Q: The target is a Fis family transcriptional regulator from Alteromonadales: MRKTDKKLDNNIRKILNEVCETALSQVEGFIWLTHQVSYDNFPETLYIMCAFEFNNDLDEAKRLKKDKLISDLICKKLAHINIKIKADKQVGFDTQQNCDSQNNGNWLQRLKLKR

The starting antibody Fv, numbered sequentially along each chain, is: VH: DVQLQESGPSLVKPSQTLSLTCSVTGDSLSDIAWSWIRKFPGNRLEYMGYVKSDDNTDYNPSLKSRISITRDTSKNQYYLDLNSVTTEDTATYYCANKRLEYWGQGTLVTVSA VL: DIVLTQSPATLSVTPGNSVSLSCRASQSVVFQLHWYQQKSHESPRLLIKYARIRASGIPSRFSGSGSGTDFTLSINSVETEDFGMYFCQQGFGDNYTFGGGTKLEIK

Modelled complex:
Amino acid sequence: MRKTDKKLDNNIRKILNEVCETALSQVEGFIWLTHQVSYDNFPETLYIMCAFEFNNDLDEAKRLKKDKLISDLICKKLAHINIKIKADKQVGFDTQQNCDSQNNGNWLQRLKLKR
Amino acid sequence: DVQLQESGPSLVKPSQTLSLTCSVTGDSLSDIAWSWIRKFPGNRLEYMGYVKSDDNTDYNPSLKSRISITRDTSKNQYYLDLNSVTTEDTATYYCANKRLEYWGQGTLVTVSA
Amino acid sequence: DIVLTQSPATLSVTPGNSVSLSCRASQSVVFQLHWYQQKSHESPRLLIKYARIRASGIPSRFSGSGSGTDFTLSINSVETEDFGMYFCQQGFGDNYTFGGGTKLEIK
Repeated sequence: MRKTDKKLDNNIRKILNEVCETALSQVEGFIWLTHQVSYDNFPETLYIMCAFEFNNDLDEAKRLKKDKLISDLICKKLAHINIKIKADKQVGFDTQQNCDSQNNGNWLQRLKLKR
Repeated sequence: DVQLQESGPSLVKPSQTLSLTCSVTGDSLSDIAWSWIRKFPGNRLEYMGYVKSDDNTDYNPSLKSRISITRDTSKNQYYLDLNSVTTEDTATYYCANKRLEYWGQGTLVTVSA
Repeated sequence: DIVLTQSPATLSVTPGNSVSLSCRASQSVVFQLHWYQQKSHESPRLLIKYARIRASGIPSRFSGSGSGTDFTLSINSVETEDFGMYFCQQGFGDNYTFGGGTKLEIK
């Protein structure tokens, strides 16, 4: 990773941590988020995955449009550092419950498949 | 609430099979798999493996040749068999759900001649 | 296997003071890091799940922070019932592993 890519990645991590803290306080069942990116084709390769604990939590969050609250906040904060993403393609949602049932709890494997 | 209780012998001779039972009672909406964990003298914890409701298993590679985890759906019981034990297998054995949220009380098994 | 290194091994504290316990992973576990308390003659009790979320029934003086490889369990204003062993556990990779533990004892 180049030095300029490291600085950009650190800024993205800072922004996404702020989103994560807001989601932990405001969205029931939200547990964490993480990002994946290739700086060879940035920002189109930036993908943010938001995790909920149970399927029912994510279903309820979608019913209350809390998933949109999270994706809109991600887009807004990234725009402040001149990063524009398309939320419908670059922000995704998943659950620990599905990871348990489909990947035996192995997030290392599951995150490789979610790009 | 979910309650787990381990049962089985407290003393096993070297080269024999250590066999334990986990009895599960109560309601668990999220649990699809049940695990065994052991704690050695000196406070080292080791995850041993699990069995799922469809009887699929996954074992710690260090134990794979000696371990079997099975279930009996009619009894809501889960079983640990650890073959060819040595004194190094002396530990407190716990059963738990896959997420390790609910633990049994633990049972000390001593492997000694 | 992902190795979890806890420090310090023993932490002596006077009740009412605050402490921080460290867990370092040999590779990133993202947020799949959980904290357990085990008192003498008891089974482990889940305190913090997913690095930062208190489990049900856990007092607010317990909190967790960190991501990736560096994690902290904080206890504000330690109470006498808090003394015992504390373990971190990762559930990210192919095999769950635990840290070696931190003993919290009265000073």

A: However plausible they seem, all structures and binding effects here are computed, not measured.

Q: What happens with VL Q32S, Y50N and F92Y together?

A: This variant is predicted to diminish binding greatly. VL Gln32 hydrogen-bonds to target Gln96 and rests against Trp107, which serine hardly reaches. VL Tyr50 touches target Ile31, Trp32, Glu53 and Gln96, while asparagine keeps only the first two. VL Tyr92 preserves phenylalanine's contacts, so the two shortened side chains are the likelier causes, though neither is isolated.

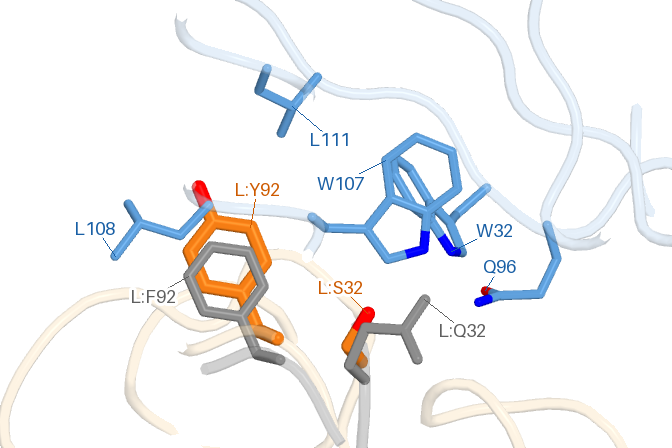
VL F92Y and Q32S near target Trp32, Gln96, Trp107, Leu108 and Leu111, with old side chains gray, new ones orange and the target blue. In every panel, a dashed line is a polar contact in that particular model; the text follows the consensus of the predictions, so the two can differ.

Q: And VH S30V, in CDR-H1?

A: It scores about the same, so the start remains the baseline. Valine lies against target Phe54, which serine only grazes, but VH Arg99 loses its salt bridges to target Glu53 and Asp100. The changes may offset each other.

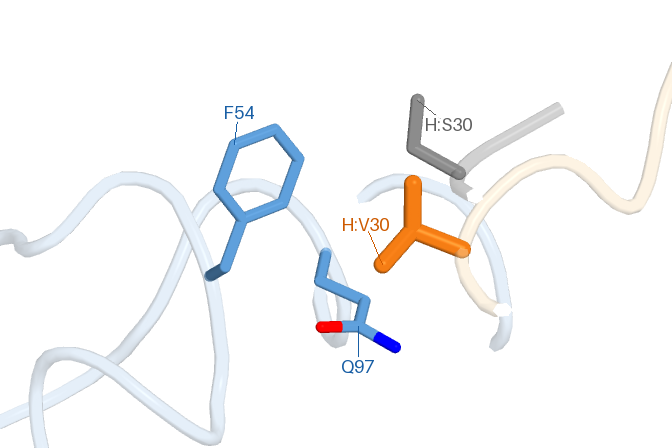
VH S30V with target Phe54 and Gln97.

Q: What about VL Q32E, in CDR-L1?

A: It is predicted to boost binding and becomes the baseline. Glutamate gives up the hydrogen bond to target Gln96 but nestles against Trp32 and Trp107, hydrogen-bonding to both. A carboxylate plausibly suits the NH donors of tryptophans. Elsewhere, VL Tyr50 and VH Lys52 gain hydrogen bonds to target Glu53 and the Ser101 backbone respectively, while VL Arg52 loses one to target Asn17.

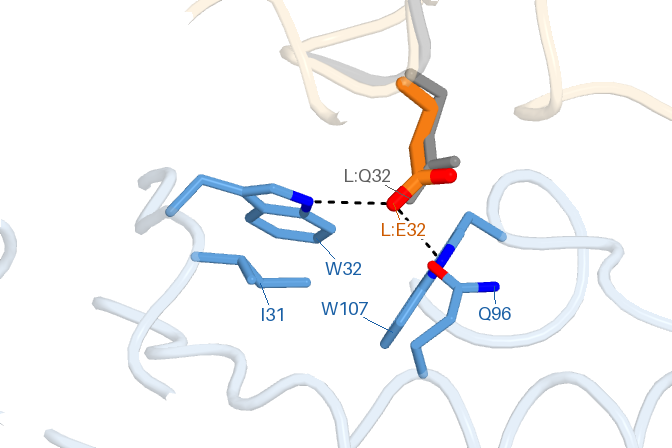
VL Q32E with target Ile31, Trp32, Gln96 and Trp107.

Q: How does VL E32S compare?

A: It is inferior by the score, and glutamate stays. Serine can hydrogen-bond too, but seems too short to engage either target tryptophan. The bond from VL Tyr50 to target Glu53 also disappears.

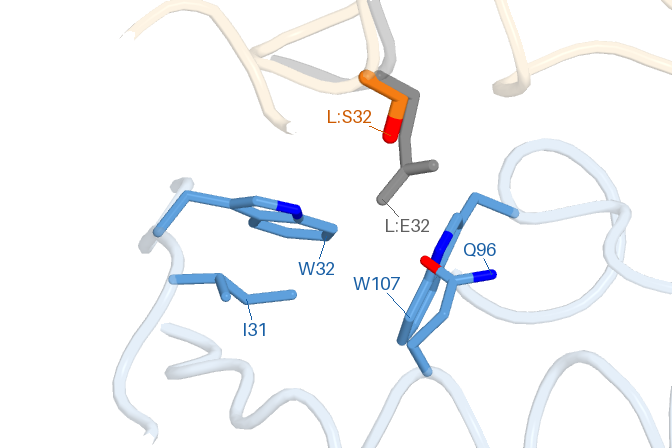
VL E32S with target Ile31, Trp32, Gln96 and Trp107.

Q: What does VL Y96W do in CDR-L3?

A: It is predicted to be tolerated, without displacing the baseline. Tyrosine skims target Asp100 and Gly105, and the larger ring settles against Gly105, apparently too little to matter.

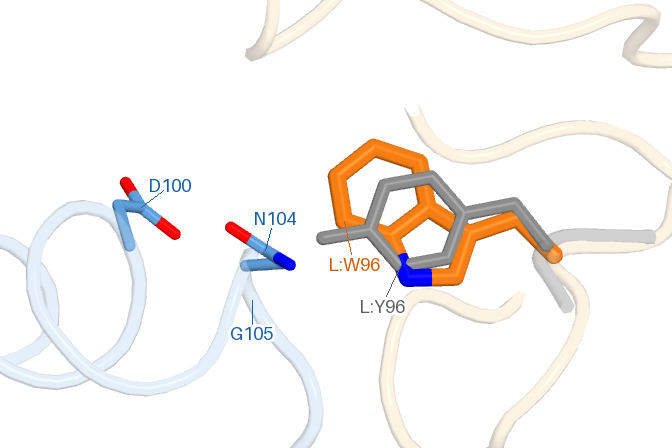
VL Y96W with target Asp100, Asn104 and Gly105.

Q: And VL G93T, in the same loop?

A: This mutation is expected to help and joins the baseline. Glycine scarcely meets target Asn106 and Leu108, whereas threonine sits against Leu108, and neighboring VL Asp94 draws close to target Asn104 and Asn106. Threonine may both cover the leucine and steady the loop.

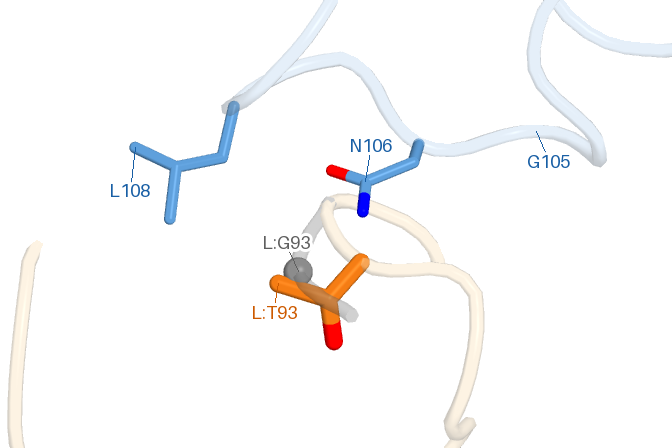
VL G93T with target Gly105, Asn106 and Leu108.

Q: What about VL Y50K, in CDR-L2?

A: It is predicted to be severely damaging and is dropped. Tyrosine spans target Ile31, Trp32, Glu53 and Gln96, and hydrogen-bonds to Glu53. With lysine, the complex cannot be modelled reliably, so its contacts are unknown. Presumably a positive charge near Glu53 cannot replace the broad ring.

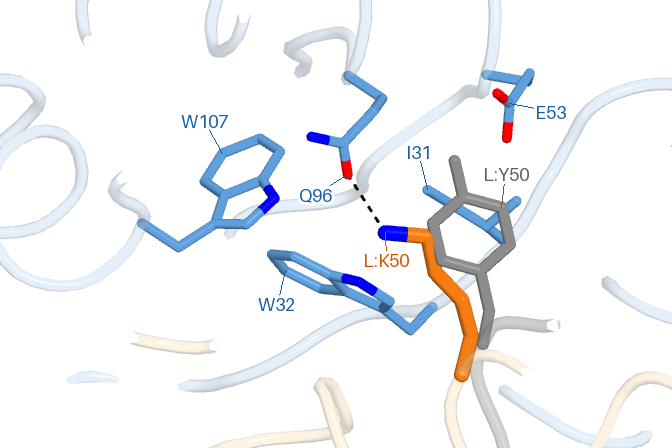
VL Y50K with target Ile31, Trp32, Glu53, Gln96 and Trp107.

Q: And VH Y50R, in CDR-H2?

A: That is expected to hurt, so tyrosine stays. Arginine keeps the hydrogen bond to target Asn104 but loses the ring's snug contact with it. VH Lys52 also loses its bond to that asparagine, although VH Asp58 gains one. A long cation may fit poorly so near the lysine.

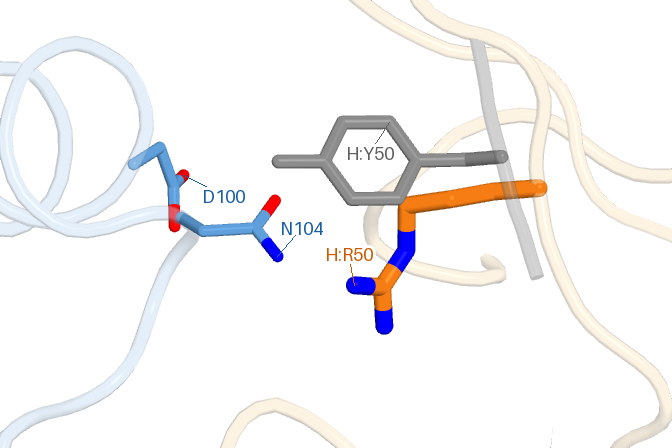
VH Y50R with target Asp100 and Asn104.

Q: How do VH E101S, VL V30I and VL F31G fare together?

A: The variant is superior by the score, and all three enter the baseline. VH Ser101 makes no lasting target contact, but removes a negative charge near target Glu53. VL Ile30 keeps valine's contacts with target Trp32 and Thr34 and adds Trp107, while VL Gly31 largely gives up phenylalanine's contact with Trp32. VL Arg52 regains its bond to target Asn17, and VL Phe92 loses touch with target Leu111. Less repulsion and a longer aliphatic side chain could both contribute, but no single mutation can be credited.

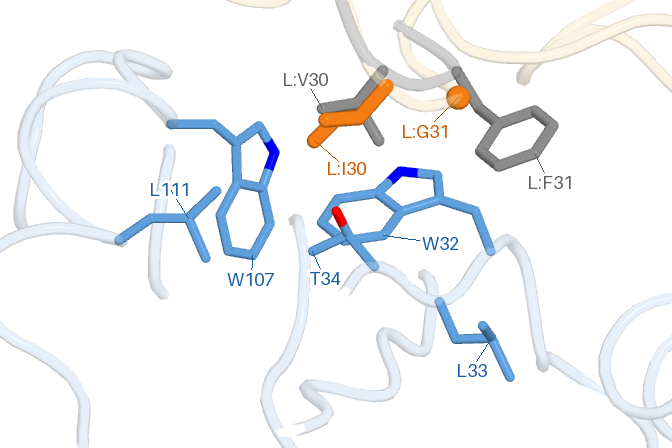
VL V30I and F31G with target Trp32, Leu33, Thr34, Trp107 and Leu111.

Q: What about VL G91S, in CDR-L3?

A: The score hardly moves, and the baseline stands. Both residues merely brush target Gly105 and Trp107, so the hydroxyl seems to add nothing.

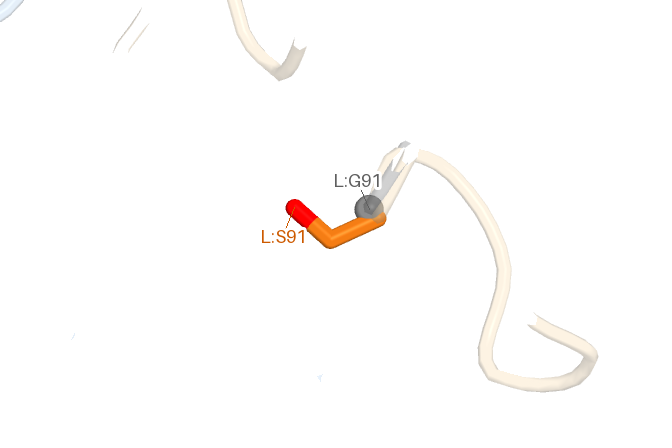
Close-up of VL G91S.

Q: What does VH Y50H do?

A: It is predicted to be neutral and is not kept. Histidine retains the hydrogen bond to target Asn104 with less close contact, while VH Asp58 and VL Asp94 gain bonds to that residue. Since arginine also loses the close contact, that loss alone cannot explain its poorer showing; a compact ring may simply fit better.

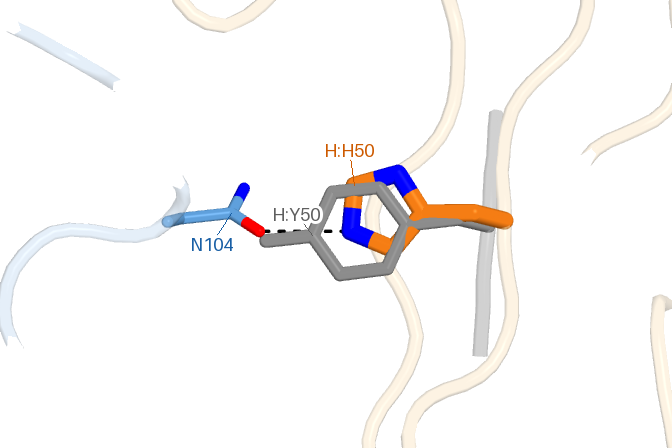
VH Y50H with target Asn104.

Q: And VL D94N, in CDR-L3?

A: Predicted binding is essentially unchanged, so aspartate remains. Both side chains lie against target Asn104 and Asn106 and hydrogen-bond to Asn106, suggesting that shape and polarity matter more here than charge.

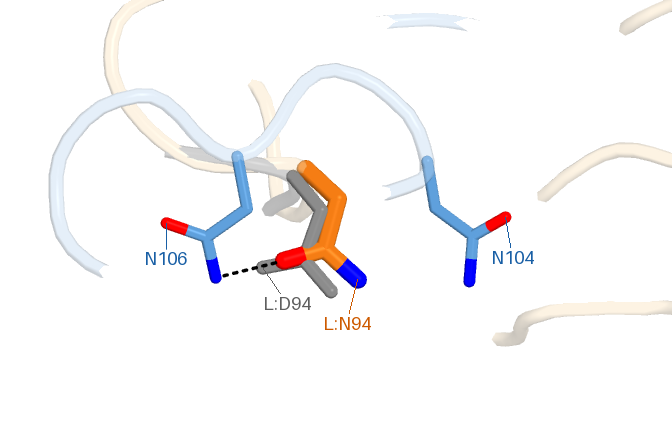
VL D94N with target Asn104 and Asn106.

Q: What follows from VH R99D, in CDR-H3?

A: Predicted binding is greatly diminished, and arginine stays. In the baseline it leans on target Gln96 and forms a salt bridge with Asp100. Aspartate holds no stable contact, and the antibody adopts a different pose, probably because a short acid replaces a long cation facing an acidic surface.

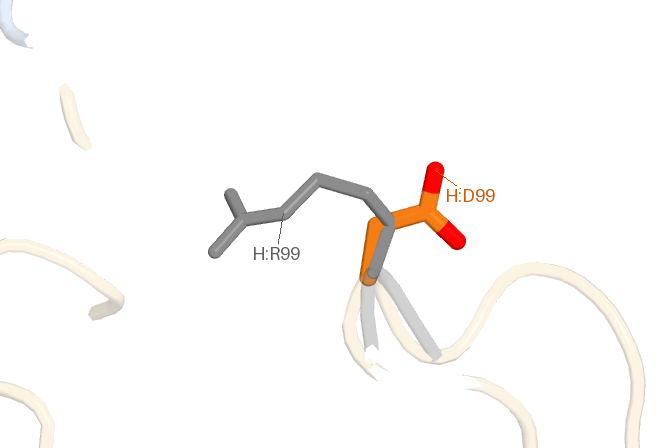
VH R99D, with the old binder laid onto the new pose.

Q: What about VH Y50D with VL Y50G and F92N?

A: The combination is expected to hurt badly and is discarded. It removes the rings of VH Tyr50 at target Asn104, VL Tyr50 around target Ile31 and Trp32, and VL Phe92 against target Trp107 and Leu108, where its backbone also makes hydrogen bonds. No trustworthy placement emerges, and the blame cannot be divided, though losing VL Tyr50 is also costly in Y50K.

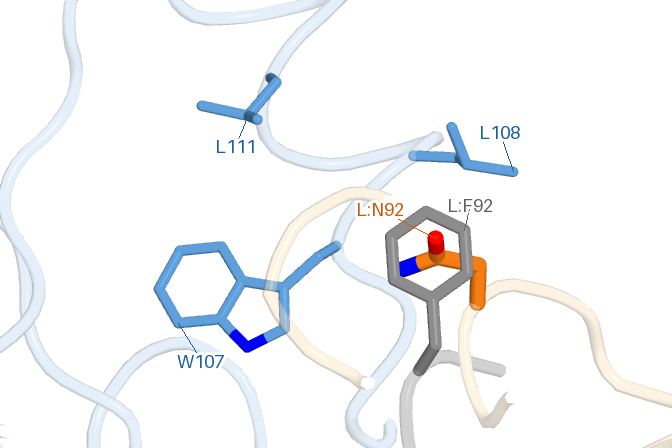
VL F92N with target Trp107, Leu108 and Leu111.

Q: And VH K98H, in CDR-H3?

A: It is predicted to be tolerated, with no gain, so lysine remains. Histidine trades a hydrogen bond to the target Asn104 backbone for close contact with that residue, seemingly an even exchange. VL Ile30 also slips off target Trp107.

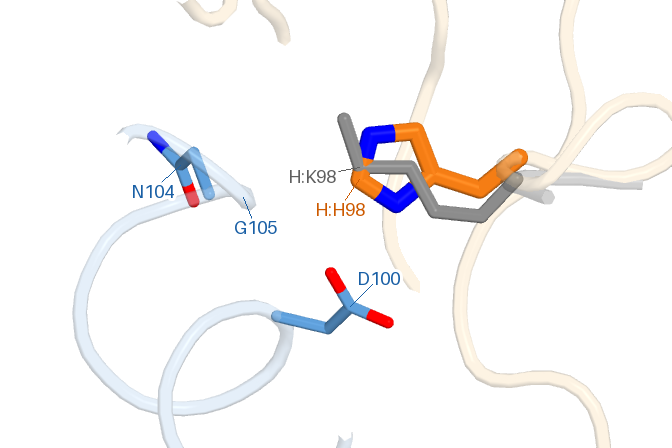
VH K98H with target Asp100, Asn104 and Gly105.

Q: Which design is best overall?

A: The baseline carrying VH E101S and VL V30I, F31G, Q32E and G93T is far superior to the start by the score, with a confidently predicted interface. Its sequence is: VH: DVQLQESGPSLVKPSQTLSLTCSVTGDSLSDIAWSWIRKFPGNRLEYMGYVKSDDNTDYNPSLKSRISITRDTSKNQYYLDLNSVTTEDTATYYCANKRLSYWGQGTLVTVSA VL: DIVLTQSPATLSVTPGNSVSLSCRASQSVIGELHWYQQKSHESPRLLIKYARIRASGIPSRFSGSGSGTDFTLSINSVETEDFGMYFCQQGFTDNYTFGGGTKLEIK

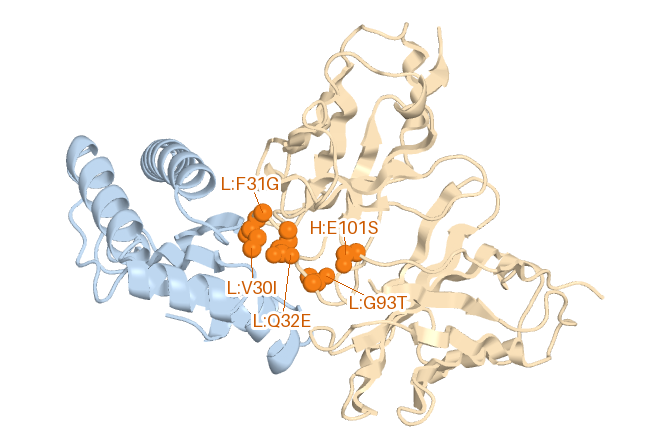
The final complex, with the target pale blue, the binder pale orange and side chains that differ from the start as orange spheres.

Q: What does this target want from a binder?

A: The predictions favor tyrosine at VL 50, spanning target Ile31, Trp32, Glu53 and Gln96, and glutamate at VL 32, hydrogen-bonding to target Trp32 and Trp107, with an aliphatic VL 30 alongside. Target Leu108 is covered by threonine at VL 93 and a ring at VL 92, though that ring's role is never isolated.

The target's acidic residues pair with cations: Asp100 with VH Arg99, and Glu53 with VL Lys49. Its Asn104 and Asn106 suit polar partners, with tyrosine or histidine at VH 50, lysine or histidine at VH 98, and aspartate or asparagine at VL 94.

The models disfavor serine at VL 32, lysine at VL 50, arginine at VH 50 and aspartate at VH 99. An acid at VH 101 may also be worth avoiding, while extra bulk at VH 30, VL 91 or VL 96 brings no predicted benefit.